Designing a minibinder for H/ACA ribonucleoprotein complex subunit 2

The target is the eukaryotic H/ACA ribonucleoprotein complex subunit 2.

Target sequence: MRYSNDTDCNSKIFPLAEKELQNKLIEFVQQAQQNGFVKKGANEATKALNRGKADIVIIAADTKPIEIVLHLPILCEDKNVPYVFVGSKAALGRACGVSRDVIAVAIINDKGKSAPSVETMKDEIEKLLF

Starting binder sequence: PSERERARIILRVMLEILREARDRAPDEELRRRYAEARERLRALGGRAANVANKLSLRQLNRRRPKPEDLEKMVERVERMIAALEQ

The two are predicted to dock like this:
């Protein structure tokens, strides 16, 4: 695994998944959606975070303007929820099974149940910080 | 020691503080120790400074932190330490 340079560390888009992790995240979102563990959209992710239901938040780095999702990293940090940027809102939308772009998702827990493989994905996301 | 090793050492200090806070209501000394450790992490610069910024003081600084919020903090720091060991 290769670290980003210091410019990437100071970016508002950090951490950003590289291609291999992005593919794993897209597959993970597809599986989580099929099992009913996805909330779609920045507002729904915000609600999930505030309610303590979010396990992971995934944000599209190509959101324009990017400012409409920049509260999510702050809220995730406050709630100690792992989060990661992926390169494409279109890919995130397809993973959620919708025909529109999706700029953010929250992977939720429900009634004490978690999405399949969520703990492994948290591990992968936290590795990006180093 | 490398930046990773220094970061790991400081994160372990923070983890022990968070475990102590989980076991009892944090007092001002415990909050001060956590904030100081976070500043030590930030002082390493680079990726460690960004990690320090992601470890918010807000939950620990509440008058009555919820046990589940402290547990999430513990779990997250444990994951960070494990990530540094790989």
């Amino acid at each position: 695994m290769r670290y980003s340079n210091d410019t990437d560390c100071n970016s508002k888009i950090f951490p950003l998944a590289e291609k291999e992790l992005q593919n794993k995240l897209i597959e993970f979102v597809q599986q989580a959606q099929q099992n009913g563990f996805v909330k779609k959209g920045a507002n729904e992710a915000t609600k999930a975070l505030n309610r303590g239901k979010a396990d992971i938040v995934i944000i599209a780095a190509d959101t324009k303007p990017i400012e409409i999702v920049l509260h999510l990293p702050i809220l995730c940090e406050d709630k100690n929820v792992p989060y990661v940027f992926v390169g494409s809102k279109a890919a995130l939308g397809r993973a959620c099974g919708v025909s529109r772009d999706v700029i953010a998702v929250a992977i939720i827990n429900d009634k004490g149940k978690s999405a399949p493989s969520v703990e492994t994905m948290k591990d992968e996301i936290e590795k990006l910080l180093f | 020691p490398s930046e990773r090793e220094r970061a790991r050492i400081i994160l372990r200090v923070m983890l022990e503080i968070l475990r102590e806070a989980r076991d009892r209501a944090p007092d001002e000394e415990l909050r001060r120790r956590y904030a100081e450790a976070r500043e030590r992490l930030r002082a390493l610069g680079g990726r460690a400074a960004n990690v320090a910024n992601k470890l918010s003081l807000r939950q620990l600084n509440r008058r009555r932190p919820k046990p589940e919020d402290l547990e999430k903090m513990v779990e997250r720091v444990e994951r960070m330490i494990a990530a540094l060991e790989q």

All structures and effects on binding described here are a computer model's estimates, not measurements.

Trial 1. If you change serine 56 to valine in a binder loop, what do you anticipate for binding? Prediction: A decline. Neither the starting binder nor the variant is placed on the target with confidence, so no contacts explain the loss. The starting binder remains the working design.

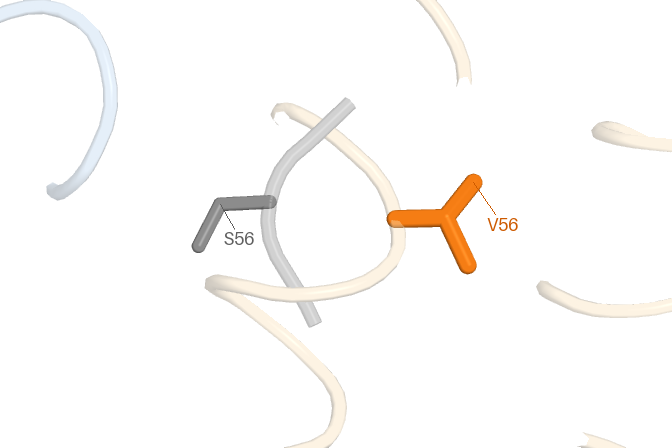
Serine 56 to valine, superimposed with no target residue nearby; close-ups show old side chains in gray, new ones in orange and target residues in blue. In every panel, a dashed line is a polar contact in that particular model; only those that persist from model to model count as bonds in the text.

Trial 2. Does changing lysine 54 to glutamate, in the binder's third helix, reduce affinity? Prediction: Yes, affinity seems to decrease. The substitution reverses a charge, but the binder's position is uncertain both before and after, leaving the cause unknown. Lys54 stays.

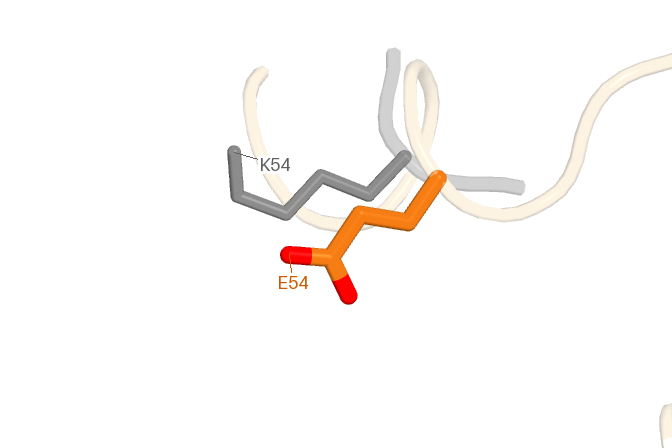
Lysine 54 to glutamate, superimposed, with no target residue close enough to draw.

Trial 3. Could changing asparagine 53 to aspartate and lysine 54 to methionine, both in the third helix, boost binding? Prediction: Yes, it likely does. A credible complex now appears. Met54 nestles against the target's Phe14, Glu77, Tyr83 and Leu129, while Asp53 only grazes the target's Glu77. A flexible, nonpolar side chain plausibly suits this largely hydrophobic patch better than lysine or glutamate, though the two substitutions cannot be credited separately. Both enter the working design.

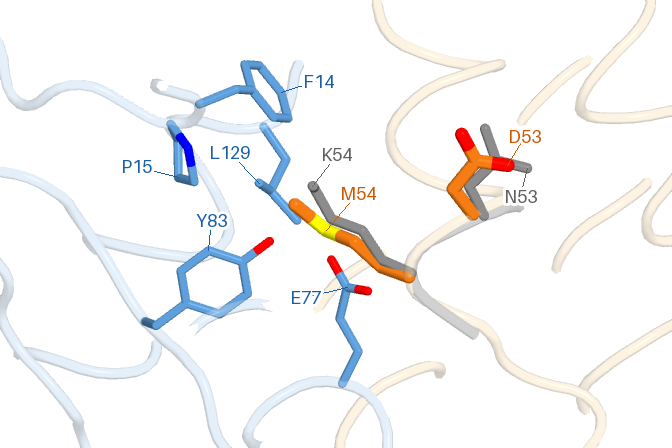
Asparagine 53 to aspartate and lysine 54 to methionine, with the target's Phe14, Glu77, Tyr83 and Leu129.

Trial 4. Does changing valine 51 to methionine, in the same helix, damage binding? Prediction: It does; binding suffers badly. Val51 rests against the target's Leu129 and Phe130, and with methionine the model cannot settle on a complex. Both residues are hydrophobic, so the trouble is probably shape: methionine may be too long for the space. Val51 stays.

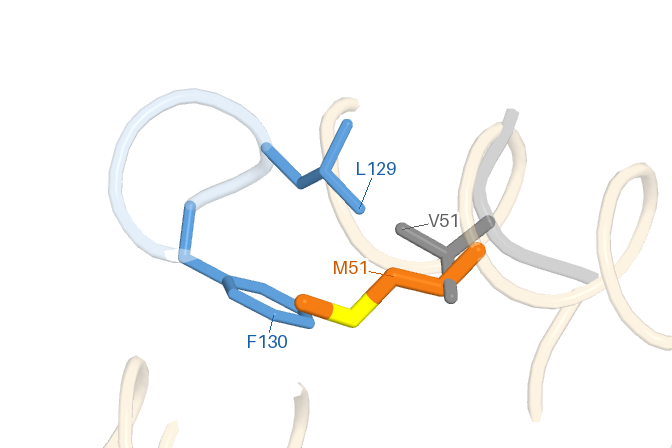
Valine 51 to methionine, overlaid on the earlier pose beside the target's Leu129 and Phe130.

Trial 5. In brief, what is the binding consequence of changing leucine 84 to alanine in the binder's fourth helix? Prediction: Large improvement. Alanine touches the target's Phe130, as leucine does. Along the same helix, Arg76 gains contact with the target's Pro82 and Ala83 with the target's Glu126, although the binder's Gln86 loses a hydrogen bond to the target's Lys127. The smaller side chain may let the helix sit more snugly. Ala84 is carried forward.

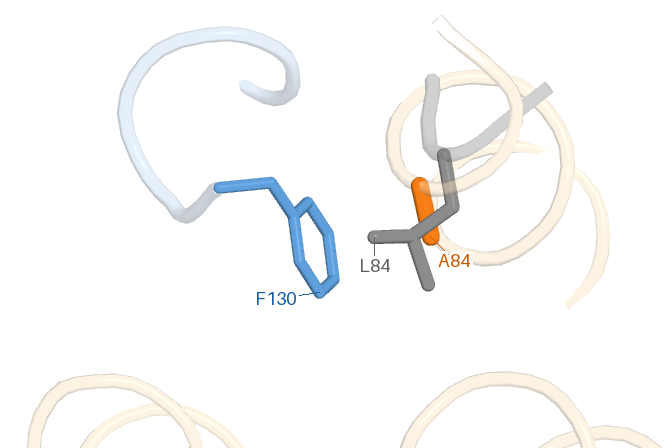
Leucine 84 to alanine, beside the target's Phe130.

Trial 6. Does changing valine 51 to glycine in the third helix and arginine 76 to methionine in the fourth compromise binding relative to the working design? Prediction: Yes, severely. No dependable complex remains. Glycine removes the side chain that meets the target's Leu129 and Phe130, and tends to loosen helices. Arg76 lies against the target's Pro82 and forms a salt bridge with its Glu126, which neutral methionine cannot do. Either loss could be responsible, and neither substitution is kept.

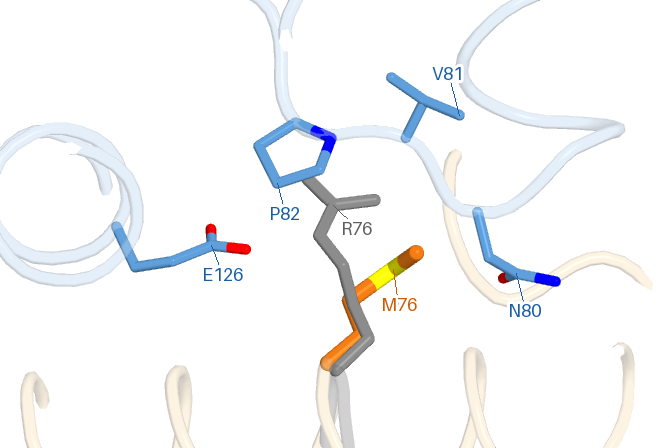
Arginine 76 to methionine, overlaid on the earlier pose near the target's Pro82 and Glu126.

Trial 7. What would you expect from changing aspartate 53 to valine in the third helix? Prediction: A steep decline in binding. Asp53 merely brushes the target's Glu77, yet with valine the binder's placement becomes unreliable. That faint contact does not explain so large an effect. Valine may be unsuited to a polar setting, or its branched shape may strain the helix. Asp53 stays.

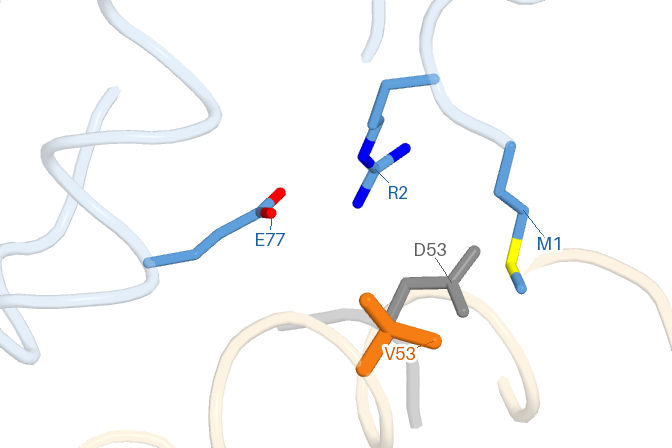
Aspartate 53 to valine, overlaid on the earlier pose near the target's Met1, Arg2 and Glu77.

Trial 8. Does changing isoleucine 9 to glutamate in the first helix and asparagine 50 to lysine in the third reduce affinity? Prediction: No, affinity seems to increase. Position 9 has no lasting target contact either way, and Lys50 leans on the target's Phe14 as asparagine does. The binder's Arg47 and Met80 gain contacts with the target's Cys9 and Glu126 respectively, while other contacts lapse, including that of the binder's Met54 with the target's Phe14. Lysine's positive charge may suit this acidic face, but its share of the gain is unknown. Both substitutions are adopted.

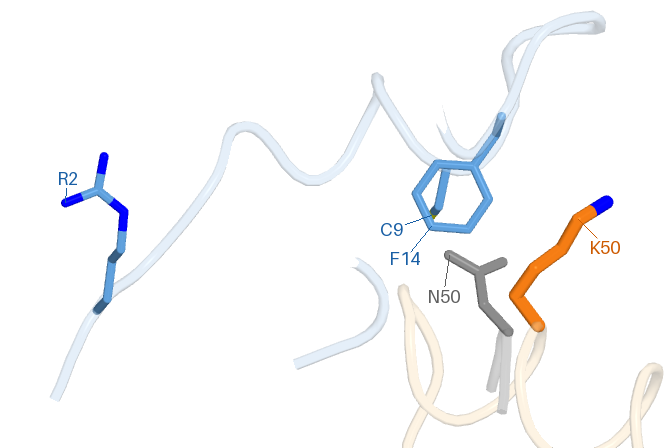
Asparagine 50 to lysine, with the target's Arg2, Cys9 and Phe14.

Trial 9. Could changing glutamate 3 to proline in the first helix and asparagine 61 to glutamate in a loop strengthen binding? Prediction: No, binding likely stays level. Neither position engages the target consistently, before or after. The binder's Arg47 picks up contacts with the target's Asp6 and Leu129 to no evident benefit, and the working design is unchanged.

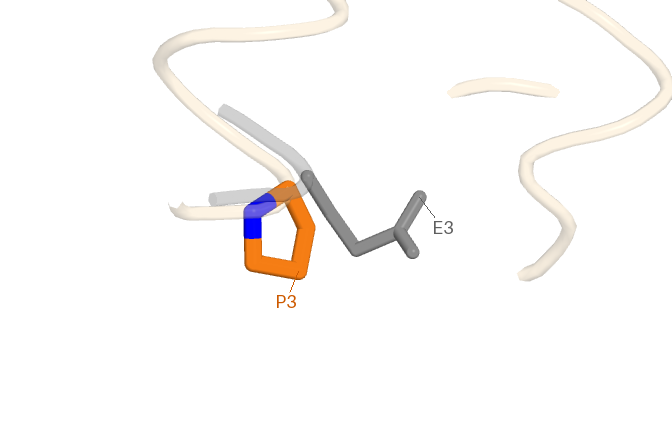
Glutamate 3 to proline, with no target residue close enough to draw.

Trial 10. Does changing arginine 47 to leucine, in the third helix, harm binding? Prediction: It does, and heavily. Arg47 lies along the target's Cys9 and Phe14 and donates a hydrogen bond to the backbone of the target's Leu128. Of these, leucine keeps only Phe14. It is shorter and has no side-chain donor, which suggests that hydrophobic contact alone is insufficient here. Arg47 stays.

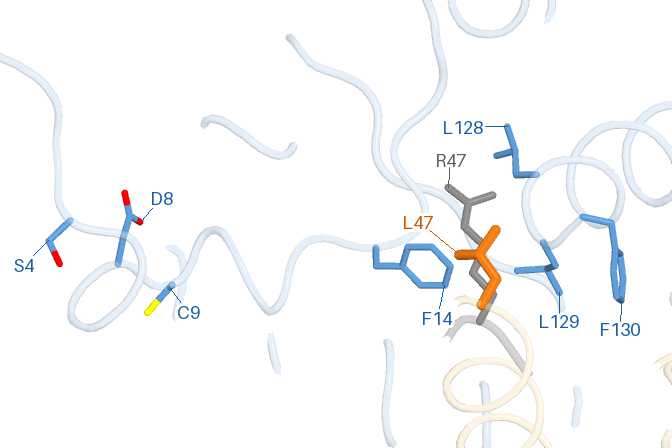
Arginine 47 to leucine, with the target's Cys9, Phe14 and Leu128.

Trial 11. How would you sum up the effect on binding of changing arginine 58 to tyrosine in a loop and alanine 83 to phenylalanine in the fourth helix? Prediction: Sharp decline. Tyr58 still touches the target's Asp78 but gives up arginine's salt bridge to it. Phe83 adds the target's Asp123 to alanine's contacts with Glu126, Lys127 and Phe130, while the binder's Arg79 and Met80 lose packing nearby. The missing charge, a bulky ring crowding the helix, or both may be to blame. The pair is discarded.

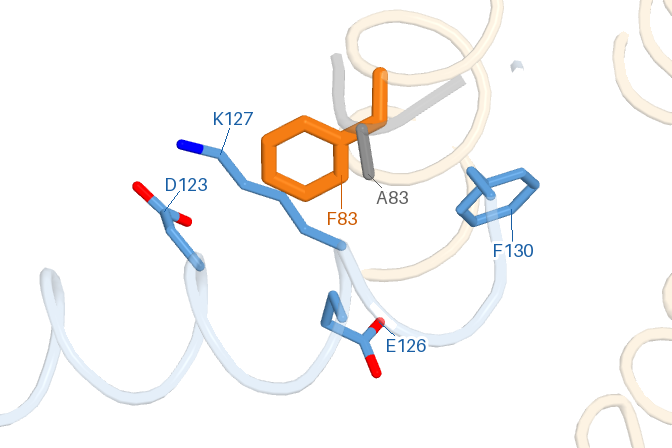
Alanine 83 to phenylalanine, with the target's Asp123, Glu126, Lys127 and Phe130.

Trial 12. Does changing arginine 47 to lysine, in the third helix, compromise binding? Prediction: No, it roughly matches the working design. Lysine keeps the contact with the target's Phe14 and the hydrogen bond to its Leu128 backbone, and touches its Leu129 instead of Cys9. Set beside the leucine result, this suggests that the position needs a long, positive side chain able to donate that bond. With nothing gained, Arg47 stays.

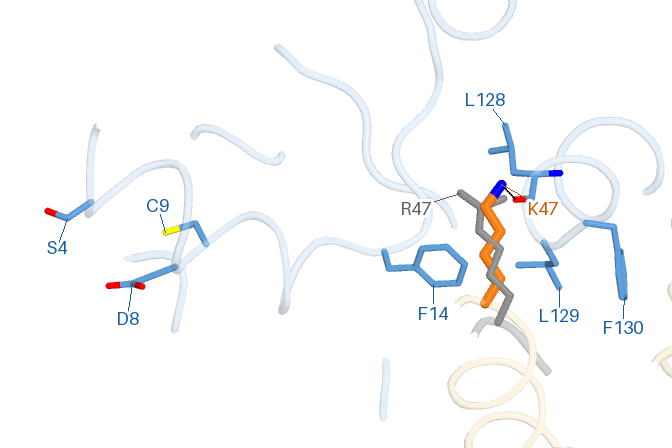
Arginine 47 to lysine, with the target's Cys9, Phe14, Leu128 and Leu129.

Trial 13. If you change glutamate 20 to arginine in the first helix, what happens to binding? Prediction: Essentially no change. Neither side chain holds a contact with the target, which probably explains why reversing the charge matters so little. The binder's Arg58 is no longer close to the target's like-charged Lys79, without apparent benefit. Glu20 stays.

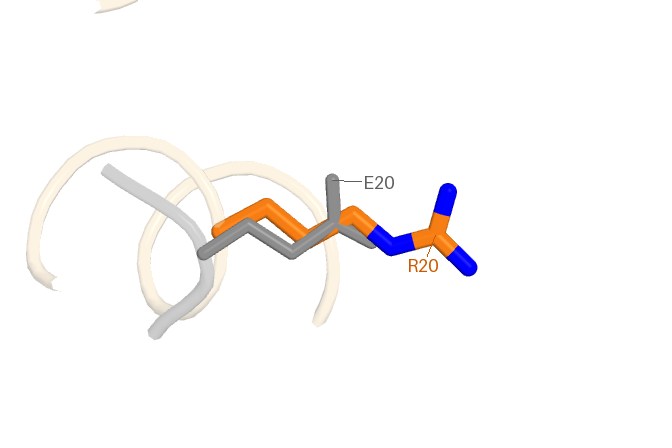
Glutamate 20 to arginine, with no target residue close enough to draw.

Trial 14. Does changing leucine 11 to aspartate in the first helix and arginine 47 to histidine in the third lower affinity? Prediction: Yes, affinity seems to fall greatly. The model no longer places the binder reliably. Aspartate puts a charge where Leu11 meets the ring of the target's Phe130, and histidine may be too short to reach the target's Leu128 backbone as arginine does. Either could account for the drop, and both are set aside.

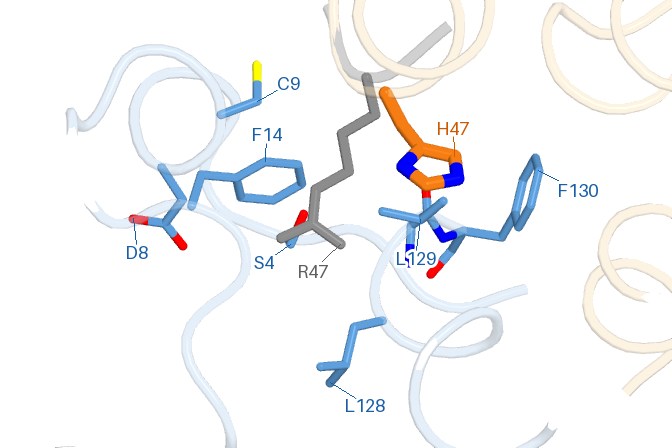
Arginine 47 to histidine, overlaid on the earlier pose near the target's Cys9, Phe14 and Leu128.

Trial 15. Could changing glutamate 3 to proline in the first helix and leucine 60 to tyrosine in a loop boost binding? Prediction: Yes, it likely does. Both positions go from no regular contact to a light touch, Pro3 on the target's Tyr3 and Tyr60 on its Asn80. The binder's Met54 and Ser56 also gain backbone hydrogen bonds to that asparagine, though the binder's Arg79 loses a hydrogen bond to the target's Glu119. A better-seated loop may explain the gain. Pro3 brings no benefit with a different partner in trial 9, which points toward Tyr60 without isolating it. Both join the working design.

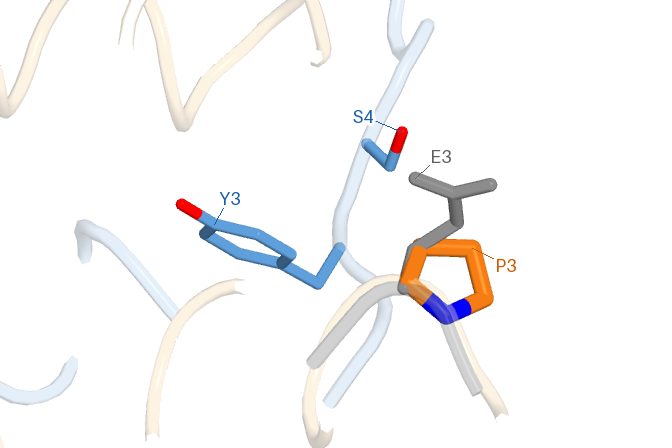
Glutamate 3 to proline, near the target's Tyr3 and Ser4.

Trial 16. Does changing aspartate 53 to histidine in the third helix and arginine 79 to alanine in the fourth damage binding? Prediction: It does; binding suffers greatly. The complex becomes uncertain. Histidine removes a negative charge near the target's Glu77, which might seem helpful, but alanine forfeits Arg79's salt bridges to the target's Glu119 and Asp123. That is a plausible cause, although position 53 is also sensitive, as trial 7 indicates. Neither substitution is kept.

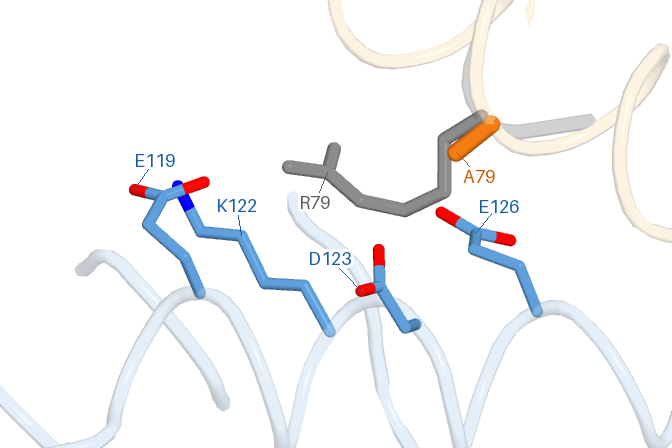
Arginine 79 to alanine, overlaid on the earlier pose near the target's Glu119, Lys122, Asp123 and Glu126.

Trial 17. What does changing leucine 55 to threonine, in the third helix, do to binding? Prediction: Decline. Both side chains only skim the target's Asn80, and the binder even gains contacts elsewhere, so the contacts do not explain the result. Threonine favors helices less than leucine does and may unsettle this stretch. Leu55 stays.

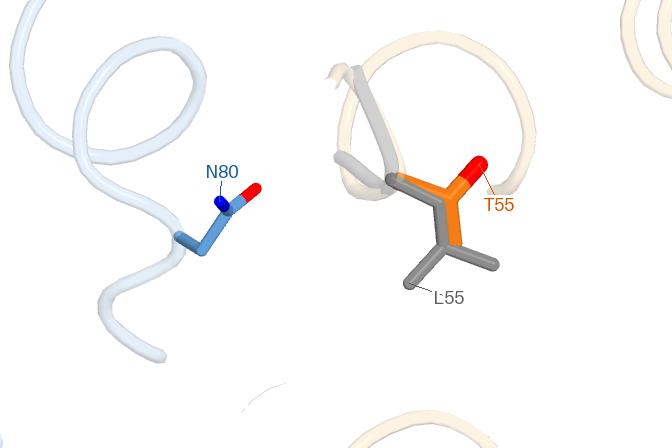
Leucine 55 to threonine, beside the target's Asn80.

Trial 18. Does changing proline 3 to histidine in the first helix and aspartate 53 to glutamate in the third compromise binding? Prediction: No, it is about equal to the working design. His3 loses proline's faint contact with the target's Tyr3, and Glu53, like aspartate, sits near the target's negative Glu77. Position 53 appears to accept either acid despite that like charge. The working design stands.

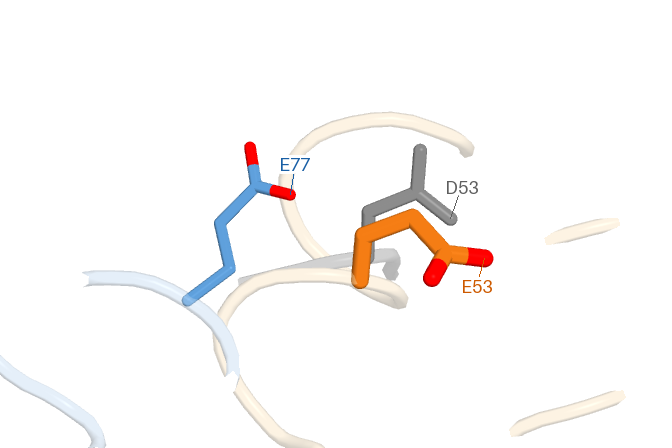
Aspartate 53 to glutamate, beside the target's Glu77.

Trial 19. What do you anticipate from changing glutamine 59 to isoleucine in a loop and alanine 84 to arginine in the fourth helix? Prediction: A large decline in binding. No trustworthy placement is found. Gln59 rests on the target's Lys79 and hydrogen-bonds to its Asp78 backbone and Asn80, bonds that an isoleucine side chain cannot make. Arginine brings bulk and charge beside the target's Phe130, where alanine outperforms leucine. The two effects cannot be separated, and neither substitution is kept.

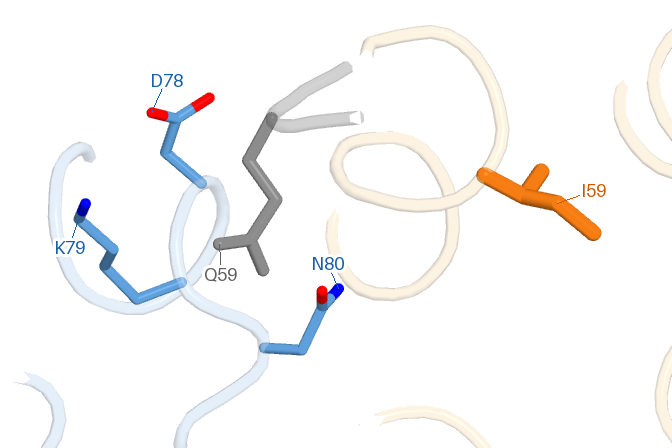
Glutamine 59 to isoleucine, overlaid on the earlier pose near the target's Asp78, Lys79 and Asn80.

The best design is the one from trial 15, carrying Pro3, Glu9, Lys50, Asp53, Met54, Tyr60 and Ala84. It is predicted to bind far better than the starting binder, and its interface is modelled with confidence.

Final binder sequence: PSPRERAREILRVMLEILREARDRAPDEELRRRYAEARERLRALGGRAAKVADMLSLRQYNRRRPKPEDLEKMVERVERMIAAAEQ

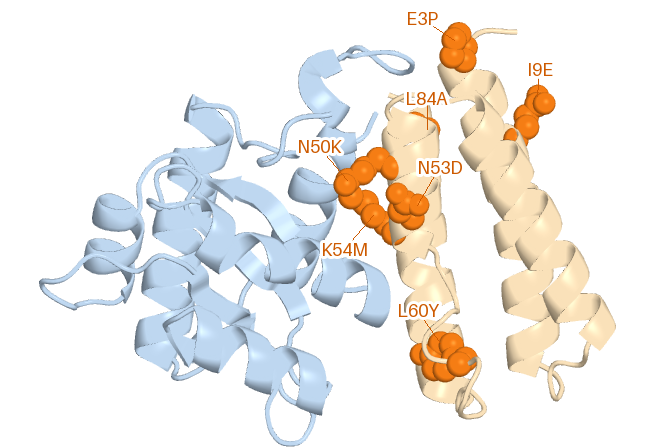
The final complex, with the target in pale blue, the binder in pale orange and side chains that differ from the start as orange spheres.

The predictions favor a close hydrophobic fit around the target's Leu129 and Phe130. On the binder, that means compact Val51, small Ala84 and flexible Met54, supported by Leu11, Met80 and Ala83. They also favor arginine or lysine at binder position 47, lying along the target's Phe14 and hydrogen-bonding to its Leu128 backbone.

Around this center, the modelled binder meets acidic residues with positive ones. Its Arg47 pairs with the target's Asp8, Lys50 with Glu77, Arg58 with Asp78, Arg76 with Glu126, and Arg79 with Glu119 and Asp123. The binder's Gln59 and the backbone at positions 54 and 56 hydrogen-bond to the target's Asn80. Apart from position 47, these polar roles are inferred from contacts and paired substitutions.

On the binder, the predictions argue against leucine at 47 or 84, methionine at 51, threonine at 55 and valine at 53, where an acidic residue is tolerated. More tentatively, they discourage bulk at 83, charge at 11, and the loss of the interface arginines or Gln59.